User: What does the starting design look like, and how does it sit on its target, a thioredoxin from Basidiomycota?

Target sequence: MPVQVVESLEKFREIRSPDSSVFPLAPPIAHDPQINGDRVAIFDFWATWCGPCRLISPVFERLADQFPNADFYKVDVDDQGEIAQEVGVRAMPTFIAFKNGEKVKDLVGANLGGLQDMIKSVAV

Starting minibinder: MKNLSFEELAREIKRLRRRMVRAIDRDDAEAARRLHARIGRLFDRAIRKIEEEGPEAVYYVLELLKGYGLPLEAARLRRAAQ

Model: Every structure and outcome here is inferred from computation, and none is measured. The 82-residue binder covers the region around the target's Trp49, Cys50, Gly51 and Pro52, part of thioredoxin's redox-active motif.

Binder helices 2 and 3 lie against a target helix, with Phe43, Val58 and Leu62 gathered around the target's Leu55, and binder Asp44 forming a salt bridge to target Arg54. Along the following loop and the start of helix 4, the binder's backbone hydrogen-bonds to that of target Ala110, Met92 and Arg90. This design is our first reference, and any variant predicted to be better takes its place.

User: Does L62F help, hurt or make no difference?

Model: It is predicted to hurt badly. Binder Leu62, in helix 3, nestles against the target's Leu55, Ile56 and Leu112. With phenylalanine there, the binder cannot be placed reliably. The ring is still hydrophobic, so its bulk and flat shape are the likely problem.

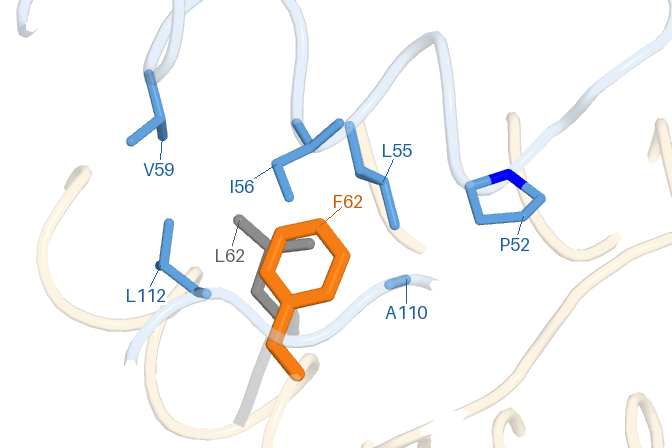
L62F near target Leu55, Ile56 and Leu112, with the old side chain gray, the new one orange and target residues blue. In every panel, a dashed line is a polar contact in that particular model; the text follows the consensus of the predictions, so the two can differ.

User: Would the Y59P/Y68A variant lose its grip?

Model: Yes, its predicted grip loosens greatly, and no dependable complex emerges. Binder Tyr59 touches target Val59 and Leu112 and hydrogen-bonds to target Arg62, while Tyr68, in the binder's loop, rests on target Pro52. Both rings go, and proline may also distort helix 3. Either substitution could be responsible.

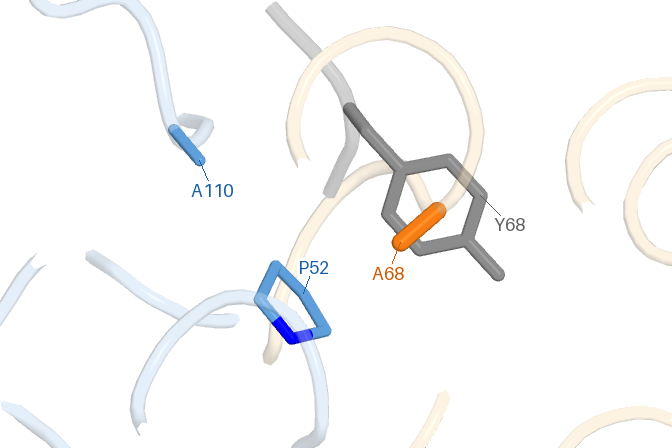
Y68A beside target Pro52 and Ala110, with the variant laid onto the earlier design's pose.

User: Is binding increased, decreased or unchanged with L62Q?

Model: Sharply decreased, in the prediction, with the binder's position left uncertain. Glutamine is closer to leucine in size, but brings a polar amide to the target's Leu55, Ile56 and Leu112. Together with the phenylalanine result, this suggests that both shape and hydrophobicity matter here.

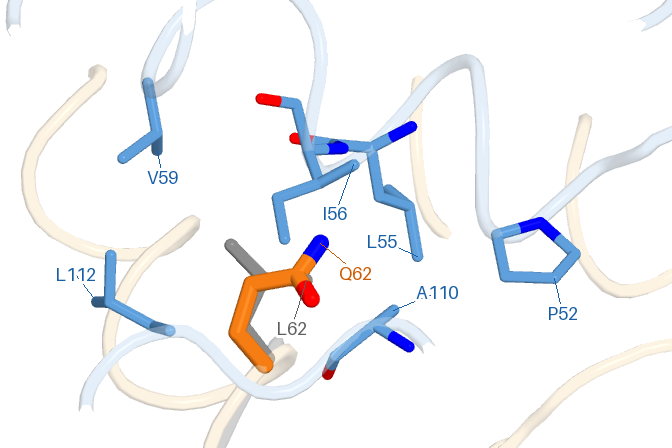
L62Q among target Leu55, Ile56 and Leu112.

User: What's the binding outcome of F43L?

Model: A large predicted reduction. Phe43, in binder helix 2, lies across the target's Gly51, Pro52 and Leu55, and the leucine variant finds no convincing fit. Glycine and proline offer a shallow surface that a broad ring probably covers better than a smaller, branched side chain.

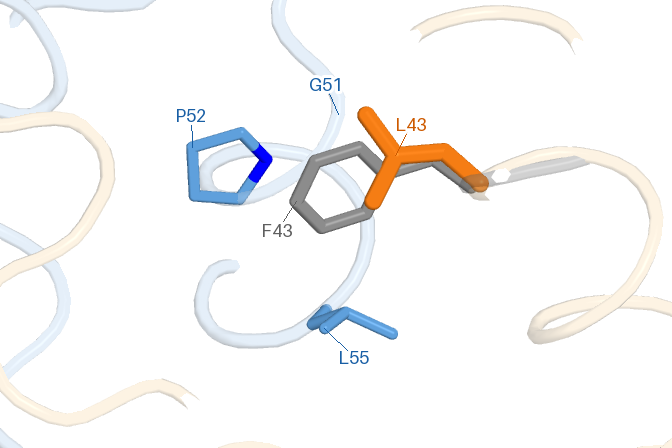
F43L at target Gly51, Pro52 and Leu55, with the variant laid onto the earlier design's pose.

User: Would F43R/A75T make the binder better?

Model: Probably not; it is predicted to be far worse, with no trustworthy arrangement. Arginine puts a charge on the nonpolar patch that binder Phe43 covers, near the target's own Arg54. Threonine enlarges binder Ala75, which touches target Trp49 from helix 4. Losing the ring could be enough, but threonine's share is unknown.

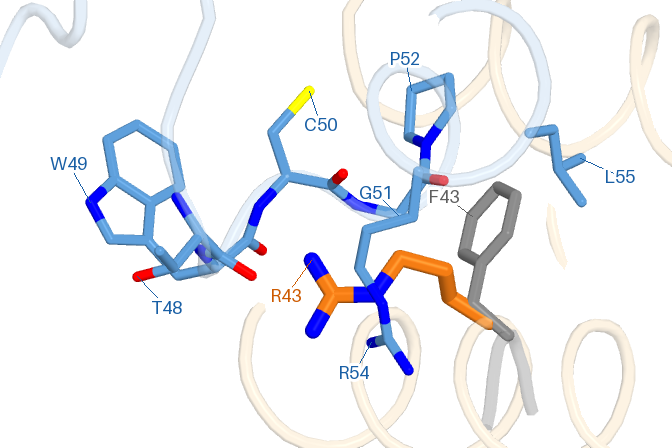
F43R near target Gly51, Pro52, Arg54 and Leu55.

User: How would you rate G40D?

Model: It helps a great deal, by prediction. Gly40, in binder helix 2, has no consistent contact with the target, whereas aspartate forms a salt bridge with target Arg54. That arginine can now pair with both Asp40 and Asp44 of the binder, one helical turn apart, which plausibly explains the gain. Replacing glycine may also steady the helix. This variant becomes the reference.

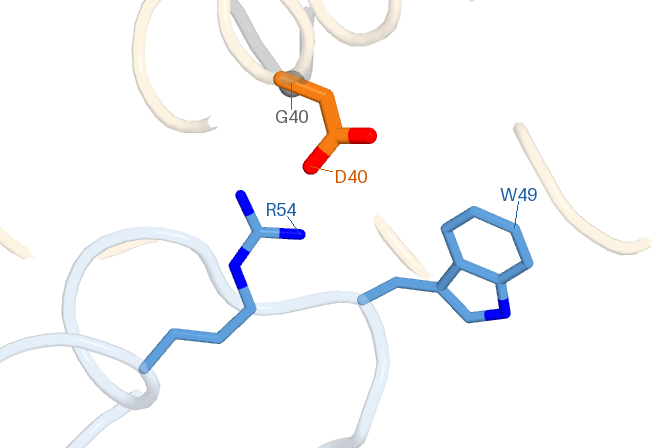
G40D beside target Trp49 and Arg54.

User: Would adding L70F weaken the hold?

Model: Yes, the modelled hold is much weaker. In the reference, the binder's loop residue Leu70 touches target Cys50 and Pro52, and its backbone bonds to target Met92. Phenylalanine keeps that bond and the Cys50 contact, but trades Pro52 for Trp49. The ring may be too bulky here, though the contacts alone don't explain so large a drop.

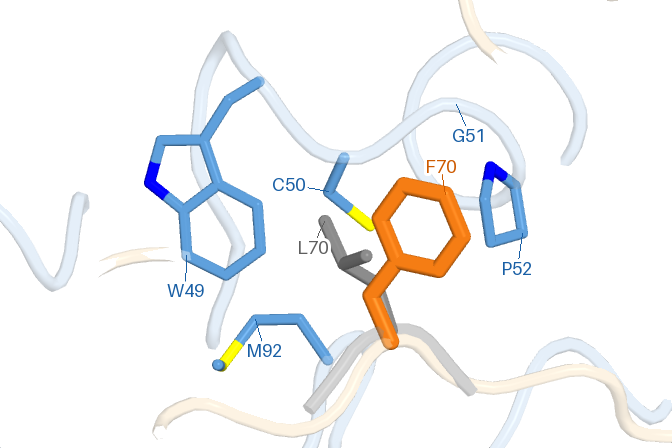
L70F near target Trp49, Cys50, Pro52 and Met92.

User: How would you classify the effect of L70F/L72R?

Model: Predicted binding is greatly decreased. Binder Phe70 now reaches the target's Trp49, Cys50 and Pro52, so regaining Pro52 is no remedy. At the start of binder helix 4, Arg72 keeps leucine's contacts with target Arg90 and Met92, including the backbone bond to Arg90. L70F does badly alone, so this round says little about arginine.

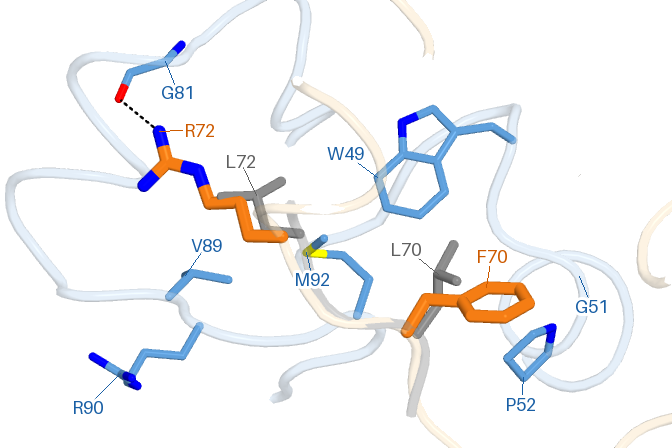
L70F/L72R around target Trp49, Pro52, Arg90 and Met92.

User: What comes of L72R/A74V?

Model: A steep reduction in predicted binding. Binder Leu72 sits against target Arg90 and Met92, while Ala74, also in helix 4, makes no lasting contact in this reference. The variant's placement is too uncertain to read contacts from, so neither substitution can be singled out.

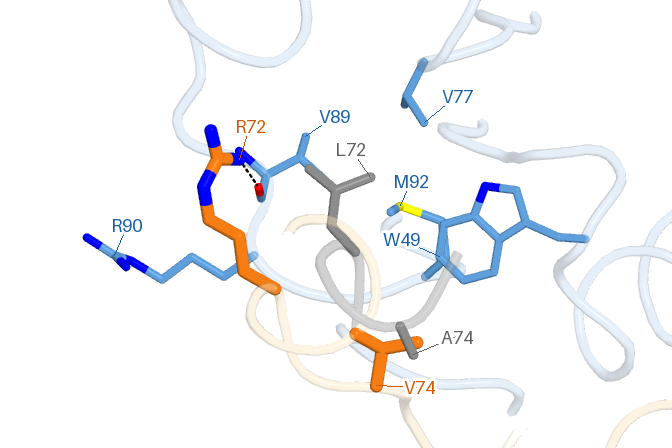
L72R/A74V near target Trp49, Arg90 and Met92.

User: Would G69V/L72E be an improvement?

Model: Probably not; it looks far worse in the prediction, and its docking is unresolved. Gly69, in the binder's loop, only grazes target Met92 and Gly109. Valine branches close to the backbone and may strain that loop, while glutamate puts a negative charge where binder Leu72 meets target Arg90 and Met92. The two effects can't be separated.

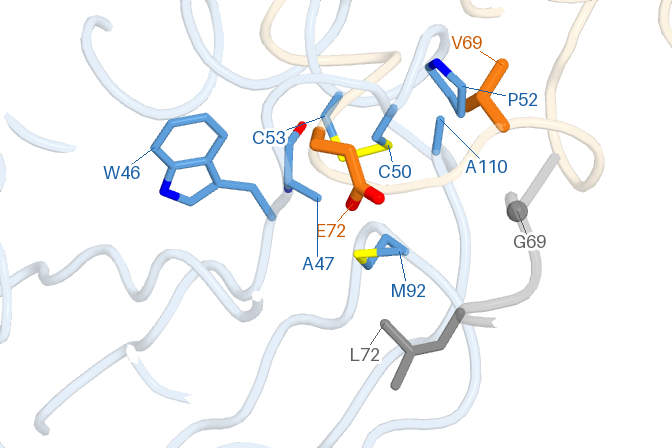
G69V/L72E near target Pro52, Met92 and Ala110, with the variant laid onto the earlier design's pose.

User: Is L62K/K66R helpful, harmful or neutral?

Model: Very harmful, as modelled, leaving no clear bound arrangement. Lys66, in the binder's loop, has no stable target contact in the reference, and arginine preserves its charge. The likelier cause is the lysine at binder position 62, facing the target's hydrophobic Leu55, Ile56 and Leu112. That would fit the phenylalanine and glutamine results.

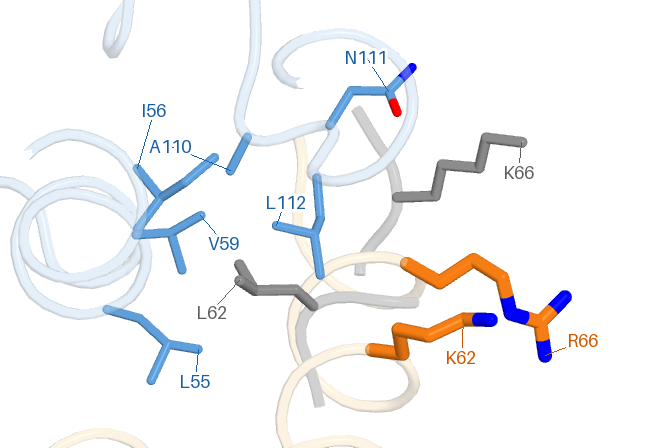
L62K/K66R near target Leu55, Ile56, Asn111 and Leu112.

User: Would Y68M/G69N lose grip on the target?

Model: No, its grip is predicted to tighten. Binder Met68 keeps tyrosine's contact with target Pro52 and the backbone bond to target Ala110, so a ring isn't required there. Binder Asn69 lies against target Ala91 and Val108, where glycine merely brushes Met92 and Gly109. That added packing may help, although the credit belongs to the pair. Both substitutions join G40D in the reference.

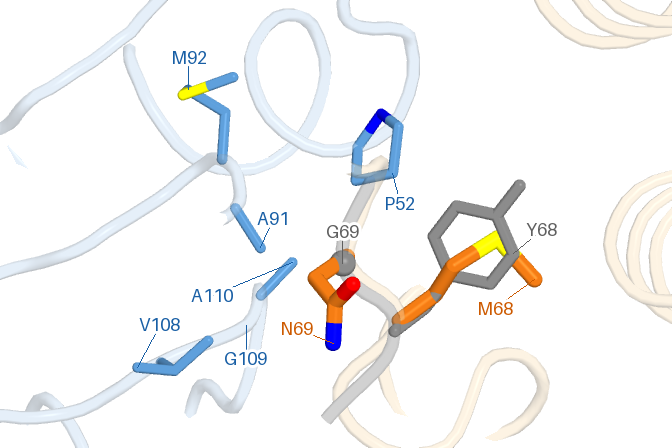
Y68M/G69N beside target Pro52, Ala91, Val108 and Ala110.

User: Does L70S raise binding, lower it or leave it unchanged?

Model: Predicted binding is essentially unchanged, so the reference keeps leucine. Binder Ser70 retains the backbone bond to target Met92 and the Cys50 contact, exchanging Pro52 for Trp49. Elsewhere, binder Ile47 loses touch with target Leu55, and binder Asn69 with target Val108. Phenylalanine makes the same exchange and fares badly in an earlier reference, which suggests that excess bulk matters more here than hydrophobicity.

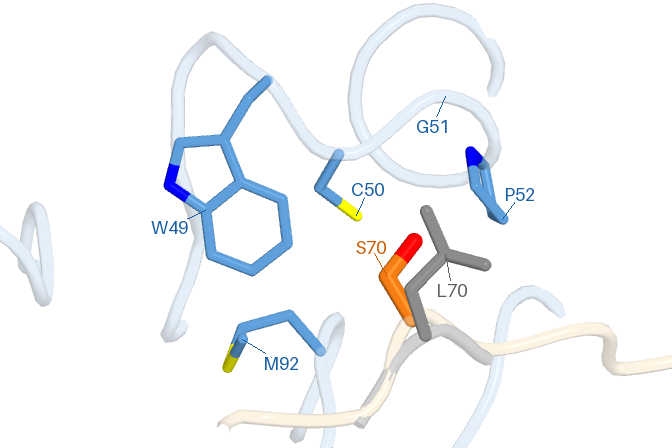
L70S near target Trp49, Cys50, Pro52 and Met92.

User: What's the outcome of N69K?

Model: No meaningful shift is predicted, and asparagine stays. Lysine in the binder's loop meets the same target residues, Ala91 and Val108. This contact apparently needs no amide and tolerates a positive charge.

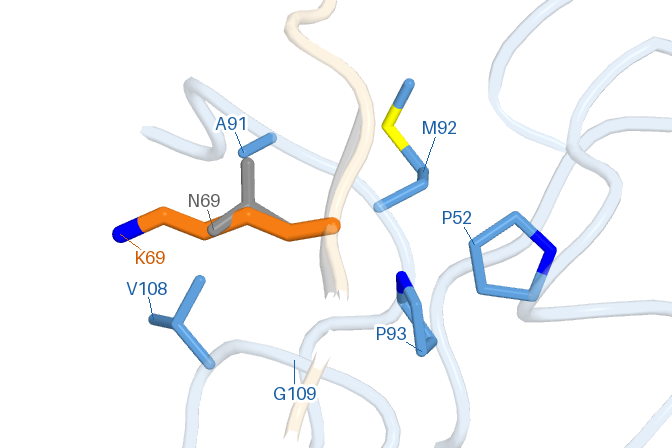
N69K beside target Ala91 and Val108.

User: Would F6D/L72R improve the binder?

Model: Probably not; the prediction is far worse and settles on no reliable complex. Binder Leu72 again gives way to arginine beside target Arg90 and Met92. Phe6, in binder helix 1, makes no regular contact with the target, but replacing it with a charged residue might disturb the binder's own fold. Neither effect is isolated.

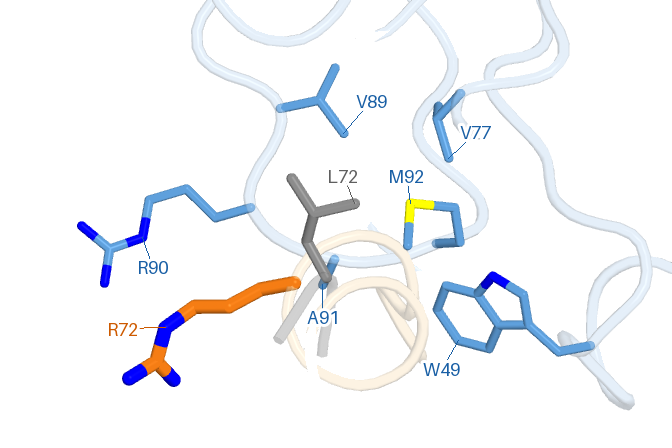
L72R near target Arg90 and Met92, with the variant laid onto the earlier design's pose.

User: How does L72R/A74V rate on the present reference?

Model: It is predicted to help, and becomes the reference. Binder Arg72 keeps the backbone bond to target Arg90 and the packing against Arg90 and Met92. Binder Ala74 already touches target Trp49 in this background, and valine may cover that ring more fully, though unchanged contact partners leave the gain unexplained.

The same pair does far worse before Y68M/G69N is in place. Perhaps the altered loop seats helix 4 differently.

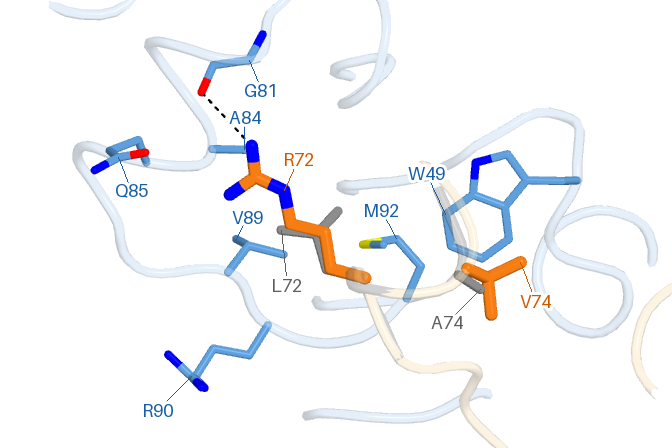
L72R/A74V near target Trp49, Arg90 and Met92.

User: Which design is best overall?

Model: The one carrying G40D/Y68M/G69N/L72R/A74V. It is predicted to bind far better than the starting design, and its interface is modelled with confidence.

Final sequence: MKNLSFEELAREIKRLRRRMVRAIDRDDAEAARRLHARIDRLFDRAIRKIEEEGPEAVYYVLELLKGMNLPREVARLRRAAQ

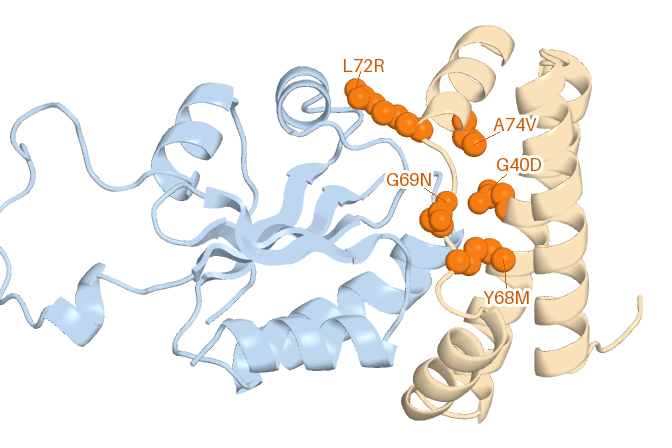
The final complex, with the target pale blue, the binder pale orange and side chains that differ from the start as orange spheres.

User: So what does this target want from a binder?

Model: The predictions favor well-fitted hydrophobic side chains at the center: leucine at binder position 62 against target Leu55, Ile56 and Leu112, and phenylalanine at binder position 43 over target Gly51 and Pro52. Beside them, they favor acidic residues at binder positions 40 and 44 facing target Arg54, with Asp40 the clearest single gain.

The best design also bonds its backbone at positions 68, 70 and 72 to the target's Ala110, Met92 and Arg90. Side chains here have more latitude: methionine at 68 with asparagine or lysine at 69, and leucine or serine at 70. Binder His36, Leu70, Val74, Ala75 and Arg78 surround target Trp49, although Val74 is favored only as a pair with Arg72, and only with the altered loop.

The predictions argue against aromatic, polar or charged replacements for binder Leu62, losing the ring at 43, and phenylalanine at 70. Binder Tyr59 and Phe6 are prudent to keep, though each is changed only alongside another substitution.